User: The target is a type II toxin-antitoxin system RelE/ParE family toxin.

Target sequence: MFDIKYSRQAVKYLKSLDKTLVLRILHKIEKLKEEPIQHDSKTVEGYDEKLFRVRVGDYRILYEVDYKNNLIGIVKIEKRGRAY

Starting nanobody, numbered sequentially: EVQLVESGGGLVQPGGSLTLSCAASGSFSSNDITAWYRQAPGKKRELVAGIIGGGSTGYMDSVKGRFTISRDNAKNSVYLQMNSLRAEDTAVYYCAALAEYTRDYYYRYWGQGTLVTVSS

A model of the two together, with the target as the first chain:
Amino acid sequence: MFDIKYSRQAVKYLKSLDKTLVLRILHKIEKLKEEPIQHDSKTVEGYDEKLFRVRVGDYRILYEVDYKNNLIGIVKIEKRGRAY
Amino acid sequence: EVQLVESGGGLVQPGGSLTLSCAASGSFSSNDITAWYRQAPGKKRELVAGIIGGGSTGYMDSVKGRFTISRDNAKNSVYLQMNSLRAEDTAVYYCAALAEYTRDYYYRYWGQGTLVTVSS
């Protein structure tokens, strides 16, 4: 089972969101402790480290997995850009 | 670092009430996101209720209208008032807080748990 750490940006962003959404996001993140790569996980391009993302509604959660230390780092939570 | 201590668990009959307390010490902030979880025997831990920045609260559907989460900033404590208890509410209840560990990142801290048994 993995431990989870959160970046300052992720926590600050969570505090700005609606309560129901925050609880849904935290629930989704908690599932990563048992299975870091979910069926809806995808890799994210453009970063030096390998990042994954999962989604909750219009939001994505960017995270990294450190298998050596059994640690998941929540790097960023952000609202997805909308395609026109 | 944050330490969390739950109390208030016990044996109660169906339809009864209990108030759980979570006392925080260390680097706890009134703006930290705090939640109650529970874990029944042989089941995964599940989110019950949460309180976030600004005091906004949220609940899982099965406890809405029966449970109330609240915070007393003067006592650095979070409470879960549980009313109309049912047998399926039997579980170990855990307090969790998302609090700063270093200036770079936060961790979710957990208490040791308090047992609630709802039985005739």

All structures and mutation effects here come from computational predictions, not measurements.

What does the first step, Gly50Asp + Arg103Leu, do?

Model: Predicted affinity falls sharply. Originally, Gly50 in CDR2 grazes target Leu23, and Arg103 in CDR3 makes a backbone hydrogen bond to target Arg8. The variant has no reliable placement, and neither mutation can be blamed alone.

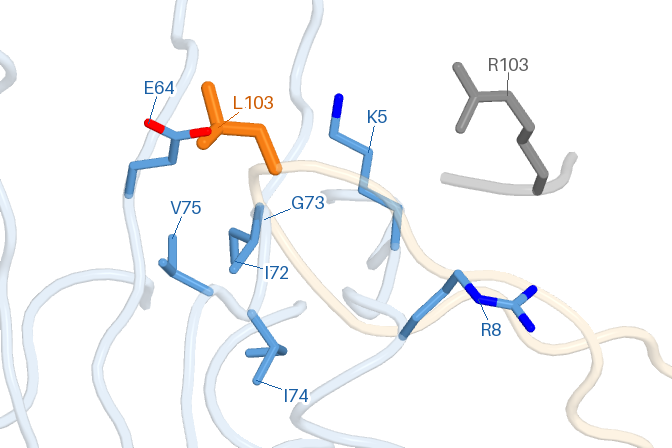
Arg103Leu overlaid on the earlier pose near target Lys5 and Arg8, with the old side chain gray, the new orange and target residues blue. Here and below, any dashes link polar atoms that lie close in one sampled model; only those that persist from model to model count as bonds in the text.

User: And Gly58Trp + Tyr106Lys?

Model: The pair comes out far behind the start in the prediction. Gly58 in CDR2 skims target Lys19 and Leu23. Tyr106 in CDR3 pairs its backbone with target Tyr6 and rests against Arg8 and Val11. Added bulk or the lost ring could be responsible, but the new arrangement is too uncertain to tell.

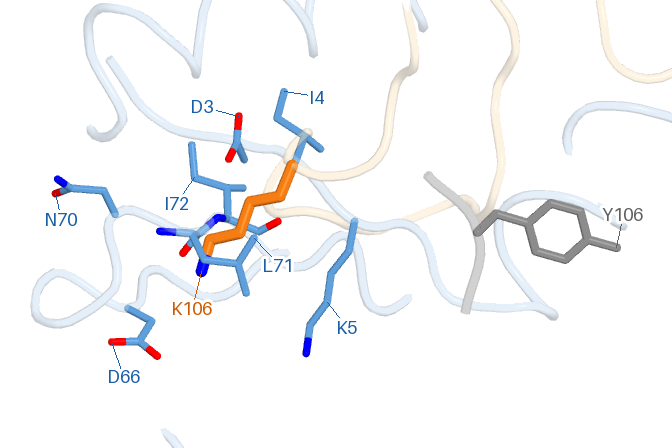
Tyr106Lys overlaid on the earlier pose, with target Asp3, Ile4 and Lys5.

User: What about Asp104Gln + Tyr106Leu, both in CDR3?

Model: Predicted affinity again falls steeply, with no dependable pose. Asp104 only brushes target Tyr6, Ser7 and Arg8. Leucine keeps position 106 hydrophobic but lacks a flat ring, which may matter, although the two effects are not separated.

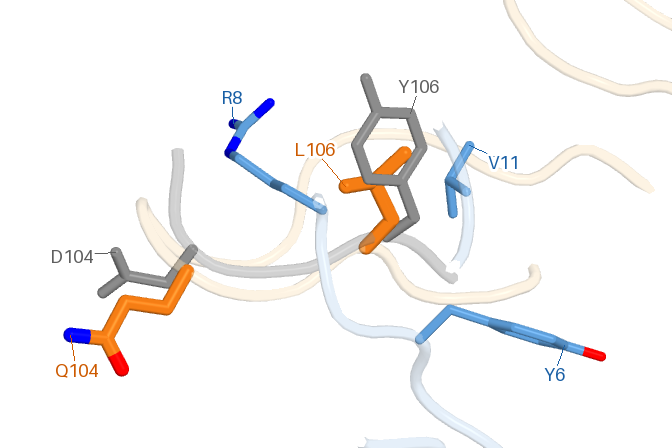
Asp104Gln + Tyr106Leu with target Tyr6, Arg8 and Val11.

User: How does Asp32Asn fare?

Model: It ties with the start in the prediction. Neither the acid nor its neutral amide makes a consistent target contact from this CDR1 position.

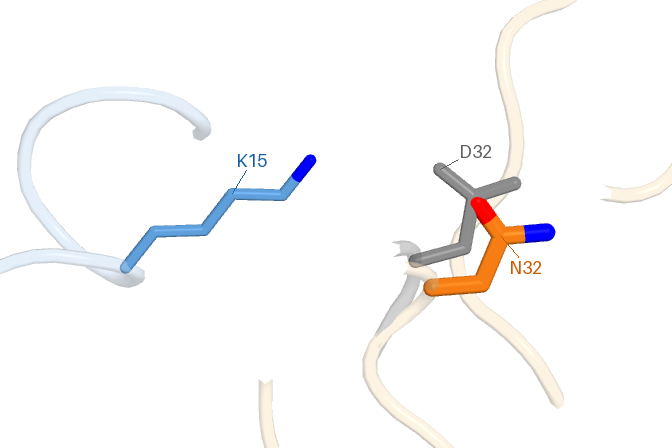
Asp32Asn with target Lys15.

User: What happens with Tyr107Trp?

Model: Predicted affinity holds level. In CDR3, tyrosine lies against target Lys5, and the larger tryptophan also reaches Asp3 and Leu71. Meanwhile, binder Ser56 loses its contact with target Lys19. The wider reach brings no net benefit.

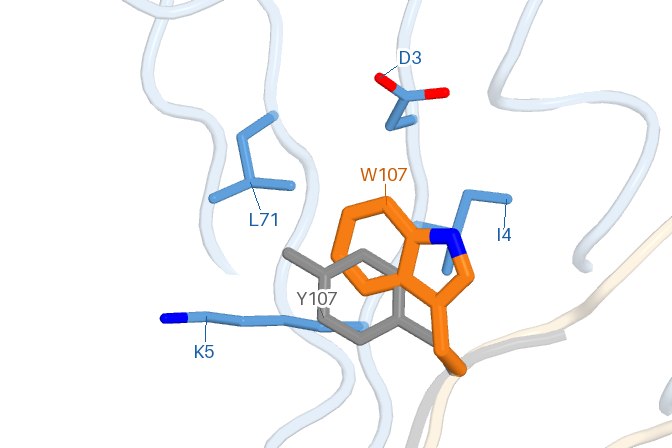
Tyr107Trp with target Asp3, Ile4, Lys5 and Leu71.

User: And Ser56Leu + Tyr106Met?

Model: The prediction puts it far behind the start. The mutations replace a small polar CDR2 residue against target Lys19 and the ring against target Arg8 and Val11. Flexible methionine may be a poor substitute for that ring, but no trustworthy pose emerges, and Leu56 could contribute.

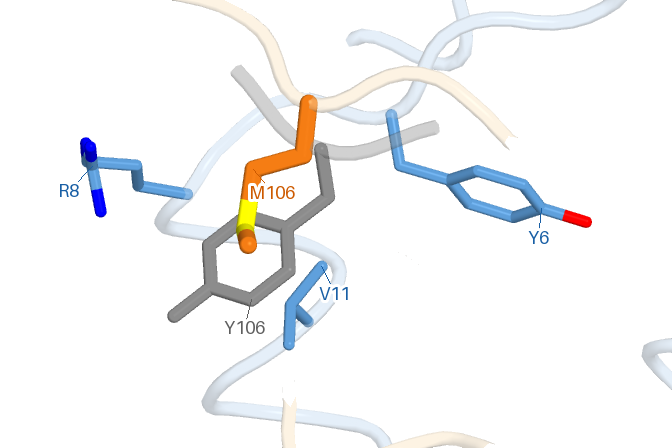
Tyr106Met with target Tyr6, Arg8 and Val11.

User: What does Tyr107Val do?

Model: Predicted affinity rises, making this the current lead. Valine touches target Lys5 just as tyrosine does, so the contacts do not explain the gain. Possibly its branched side chain, which favors an extended backbone, helps neighboring Tyr106 pair with the target's strand.

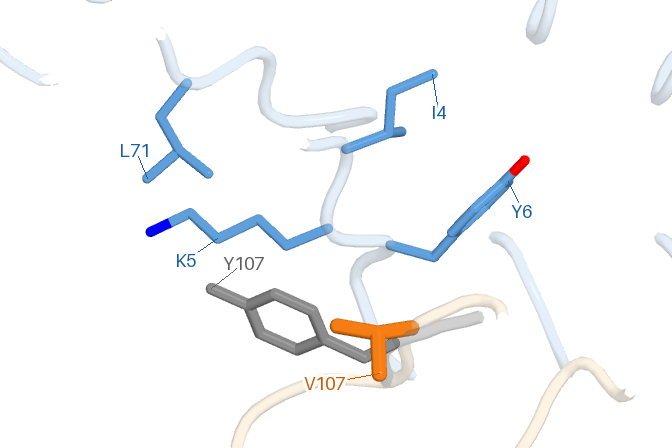
Tyr107Val with target Ile4, Lys5, Tyr6 and Leu71.

User: With Val107 carried forward, what about Glu100Asp?

Model: It comes out behind in the prediction, so Glu100 stays. Both acids form a salt bridge from CDR3 to target Arg8, and the variant adds packing between binder Arg108 and target Glu30. Aspartate is one carbon shorter, so it may hold the bridge with poorer geometry.

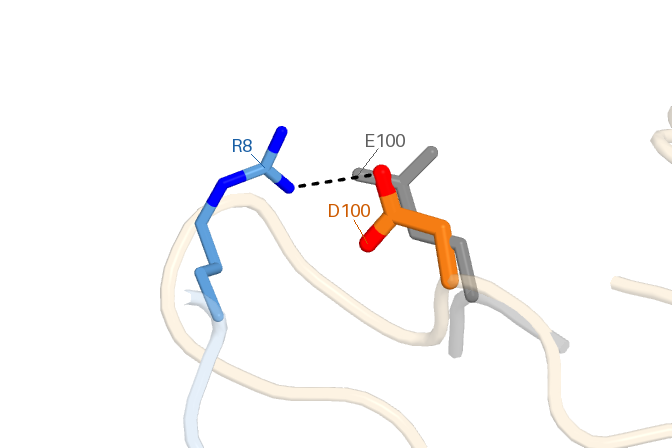
Glu100Asp with target Arg8.

User: And Tyr106Phe?

Model: Predicted affinity is essentially unchanged, and the current lead stands. Phenylalanine keeps the backbone hydrogen bond with target Tyr6 and the packing against Arg8 and Val11. The hydroxyl at binder position 106 therefore seems dispensable.

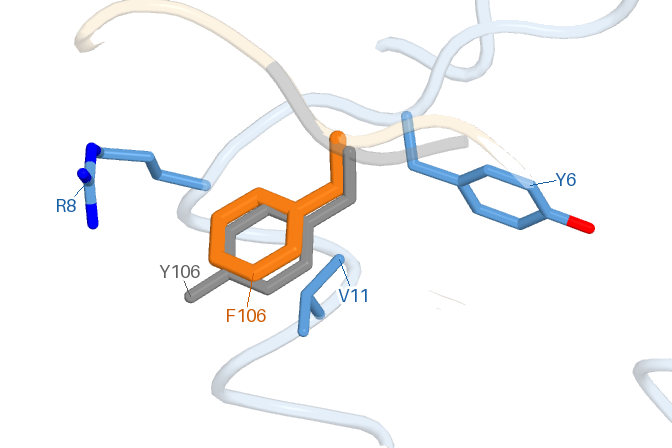
Tyr106Phe with target Tyr6, Arg8 and Val11.

User: How about Ile33Ala + Arg103Asp?

Model: Predicted affinity falls a long way. Alanine trims a CDR1 side chain that leans on target Lys15, while aspartate reverses the charge of the residue whose backbone bonds to target Arg8. The variant cannot be placed with confidence, and either mutation could be the cause.

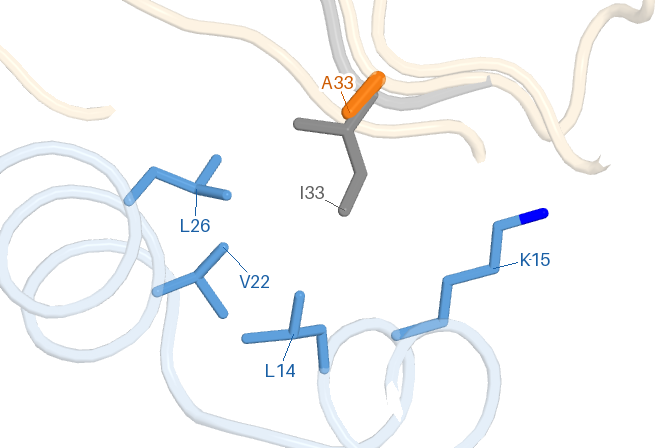
Ile33Ala overlaid on the earlier pose, with target Leu14, Lys15, Val22 and Leu26.

User: What comes of Thr57Ser + Leu98Ile?

Model: This step draws level with the current lead in the prediction and is not kept. Position 57 in CDR2 grazes target Lys19 either way. In CDR3, Ile98 keeps leucine's contact with target Tyr6 but loses Val11. Binder Ile33 gains target Leu14, while binder Arg108 comes near the similarly charged target Lys33, so gains and losses may cancel.

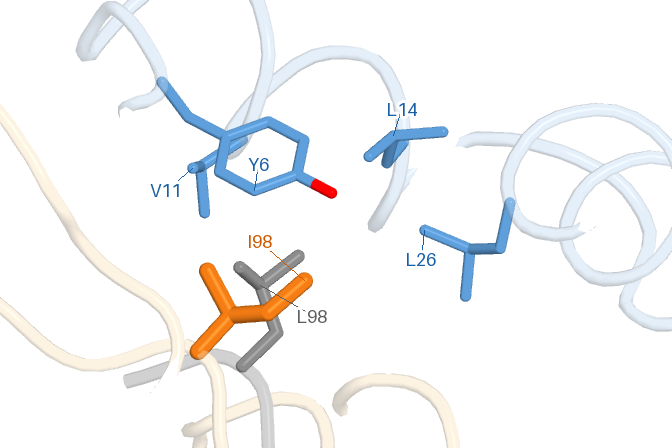
Leu98Ile with target Tyr6, Val11, Leu14 and Leu26.

User: And Tyr106Arg alone?

Model: It comes out far behind in the prediction, with no reliable pose. Here the loss belongs to position 106 alone. Arginine removes the ring that lies on target Arg8 and Val11 and would put a positive charge beside Arg8. Since phenylalanine is tolerated, the site appears to prefer an uncharged aromatic residue.

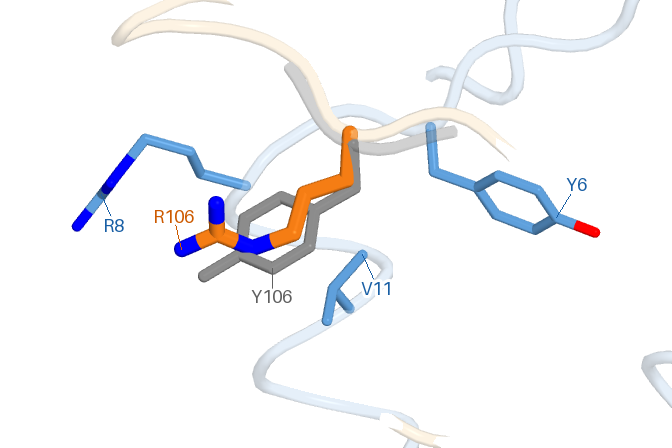
Tyr106Arg with target Tyr6, Arg8 and Val11.

User: What does Tyr105Phe do?

Model: Predicted affinity stays about the same. Either ring at this CDR3 position rests against target Lys5, suggesting that the hydroxyl adds little.

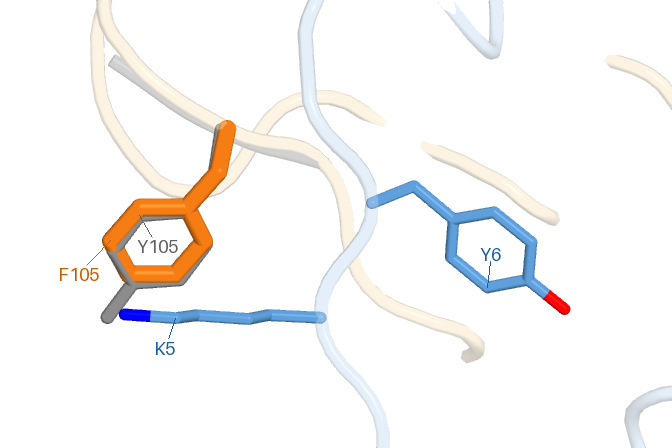
Tyr105Phe with target Lys5 and Tyr6.

User: And Gly53Val?

Model: The prediction shows no real change. Neither glycine nor valine at this CDR2 position keeps a stable contact with the target here.

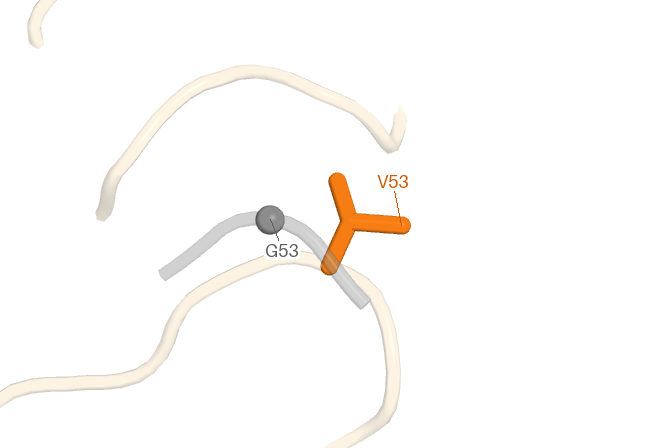
Gly53Val, with no target residue close enough to draw.

User: How does Thr57Arg compare?

Model: It matches the current lead in predicted affinity and is not adopted. Like threonine, arginine only skims target Lys19. With serine also tolerated, this position seems peripheral.

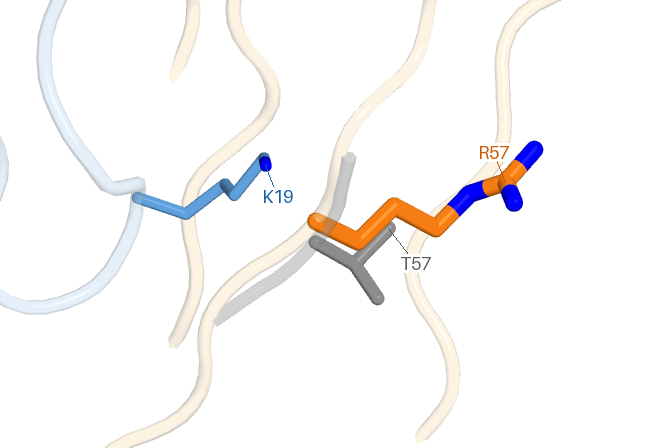
Thr57Arg with target Lys19.

User: What about Asn31Asp + Gly53Val?

Model: Predicted affinity rises sharply, and both mutations join Val107 in the current lead. In CDR1, Asn31's backbone hydrogen bond to target Lys15 gives way to a salt bridge from Asp31, and Val53 now presses against the same lysine. Binder Ile33 shifts from Lys15 to target Leu26. In the framework, Tyr37 gains a hydrogen bond to target His27, and Leu47 packs against that histidine.

Because Gly53Val alone changes little, Asp31 probably drives the gain, though the two may cooperate. A lysine can accommodate both, with an acid at its charged tip and a hydrophobic group along its carbon chain.

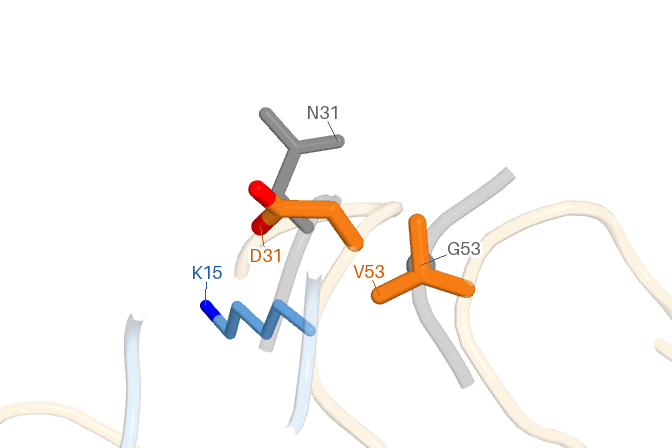
Asn31Asp + Gly53Val with target Lys15.

User: From there, what does Asp31Trp + Arg103Glu do?

Model: It comes out far behind in the prediction. Trp31 loses the salt bridge to target Lys15 and finds no lasting replacement. The contacts of binder Ile33 with target Leu26, and of Tyr37 and Leu47 with target His27, also disappear, although binder Asp32 and Ser56 now lie against target Lys15 and Lys19, respectively.

Glu103 retains the backbone hydrogen bond to target Arg8. That points toward the loss of Asp31 as the cause, without clearing the charge reversal at 103.

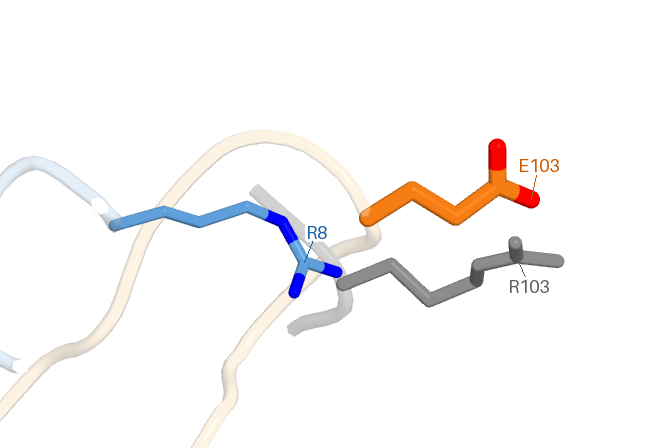
Arg103Glu with target Arg8.

User: Which design is best overall?

Model: The one carrying Asn31Asp + Gly53Val + Tyr107Val, which is far ahead of the start in predicted affinity and has a confidently modelled interface.

Final sequence: EVQLVESGGGLVQPGGSLTLSCAASGSFSSDDITAWYRQAPGKKRELVAGIIVGGSTGYMDSVKGRFTISRDNAKNSVYLQMNSLRAEDTAVYYCAALAEYTRDYYVRYWGQGTLVTVSS

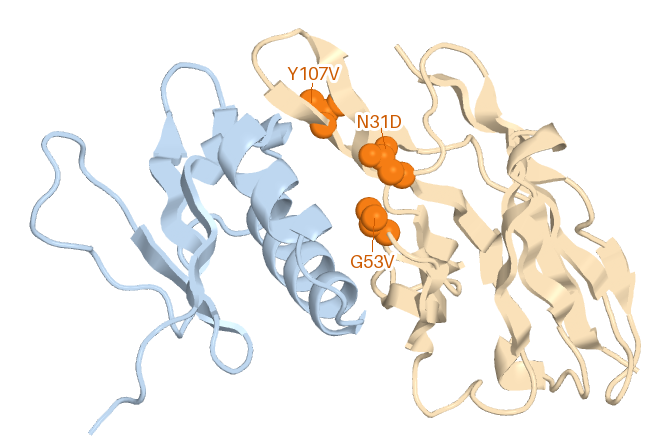
The final complex, with the target pale blue, the binder pale orange and side chains that differ from the start as orange spheres.

User: What does this target want from a binder?

Model: The predictions favor acids facing its basic side chains. Binder Asp31 and Asp32 both bridge to target Lys15 in the final model, with Val53 alongside, and glutamate outperforms aspartate at 100 opposite target Arg8. They also favor tyrosine or phenylalanine at 106, covering target Arg8 and Val11 while the backbone pairs with Tyr6. Either ring serves at 105, whereas valine beats the aromatics tried at 107.

Hydrophobic binder residues Ile33, Leu47, Ile52 and Leu98 together cover target Val11, Val22, Leu23 and Leu26. Binder Tyr37 and Ser56 hydrogen-bond to target His27 and Asp18, respectively, and Arg108 and Trp110 meet target Glu30, though none of these is tested alone.

The predictions argue against shortening Glu100 or replacing the ring at 106, as with arginine. Replacing Asp31 or Arg103, or trimming Ile33, also looks risky, but that evidence comes only from paired mutations.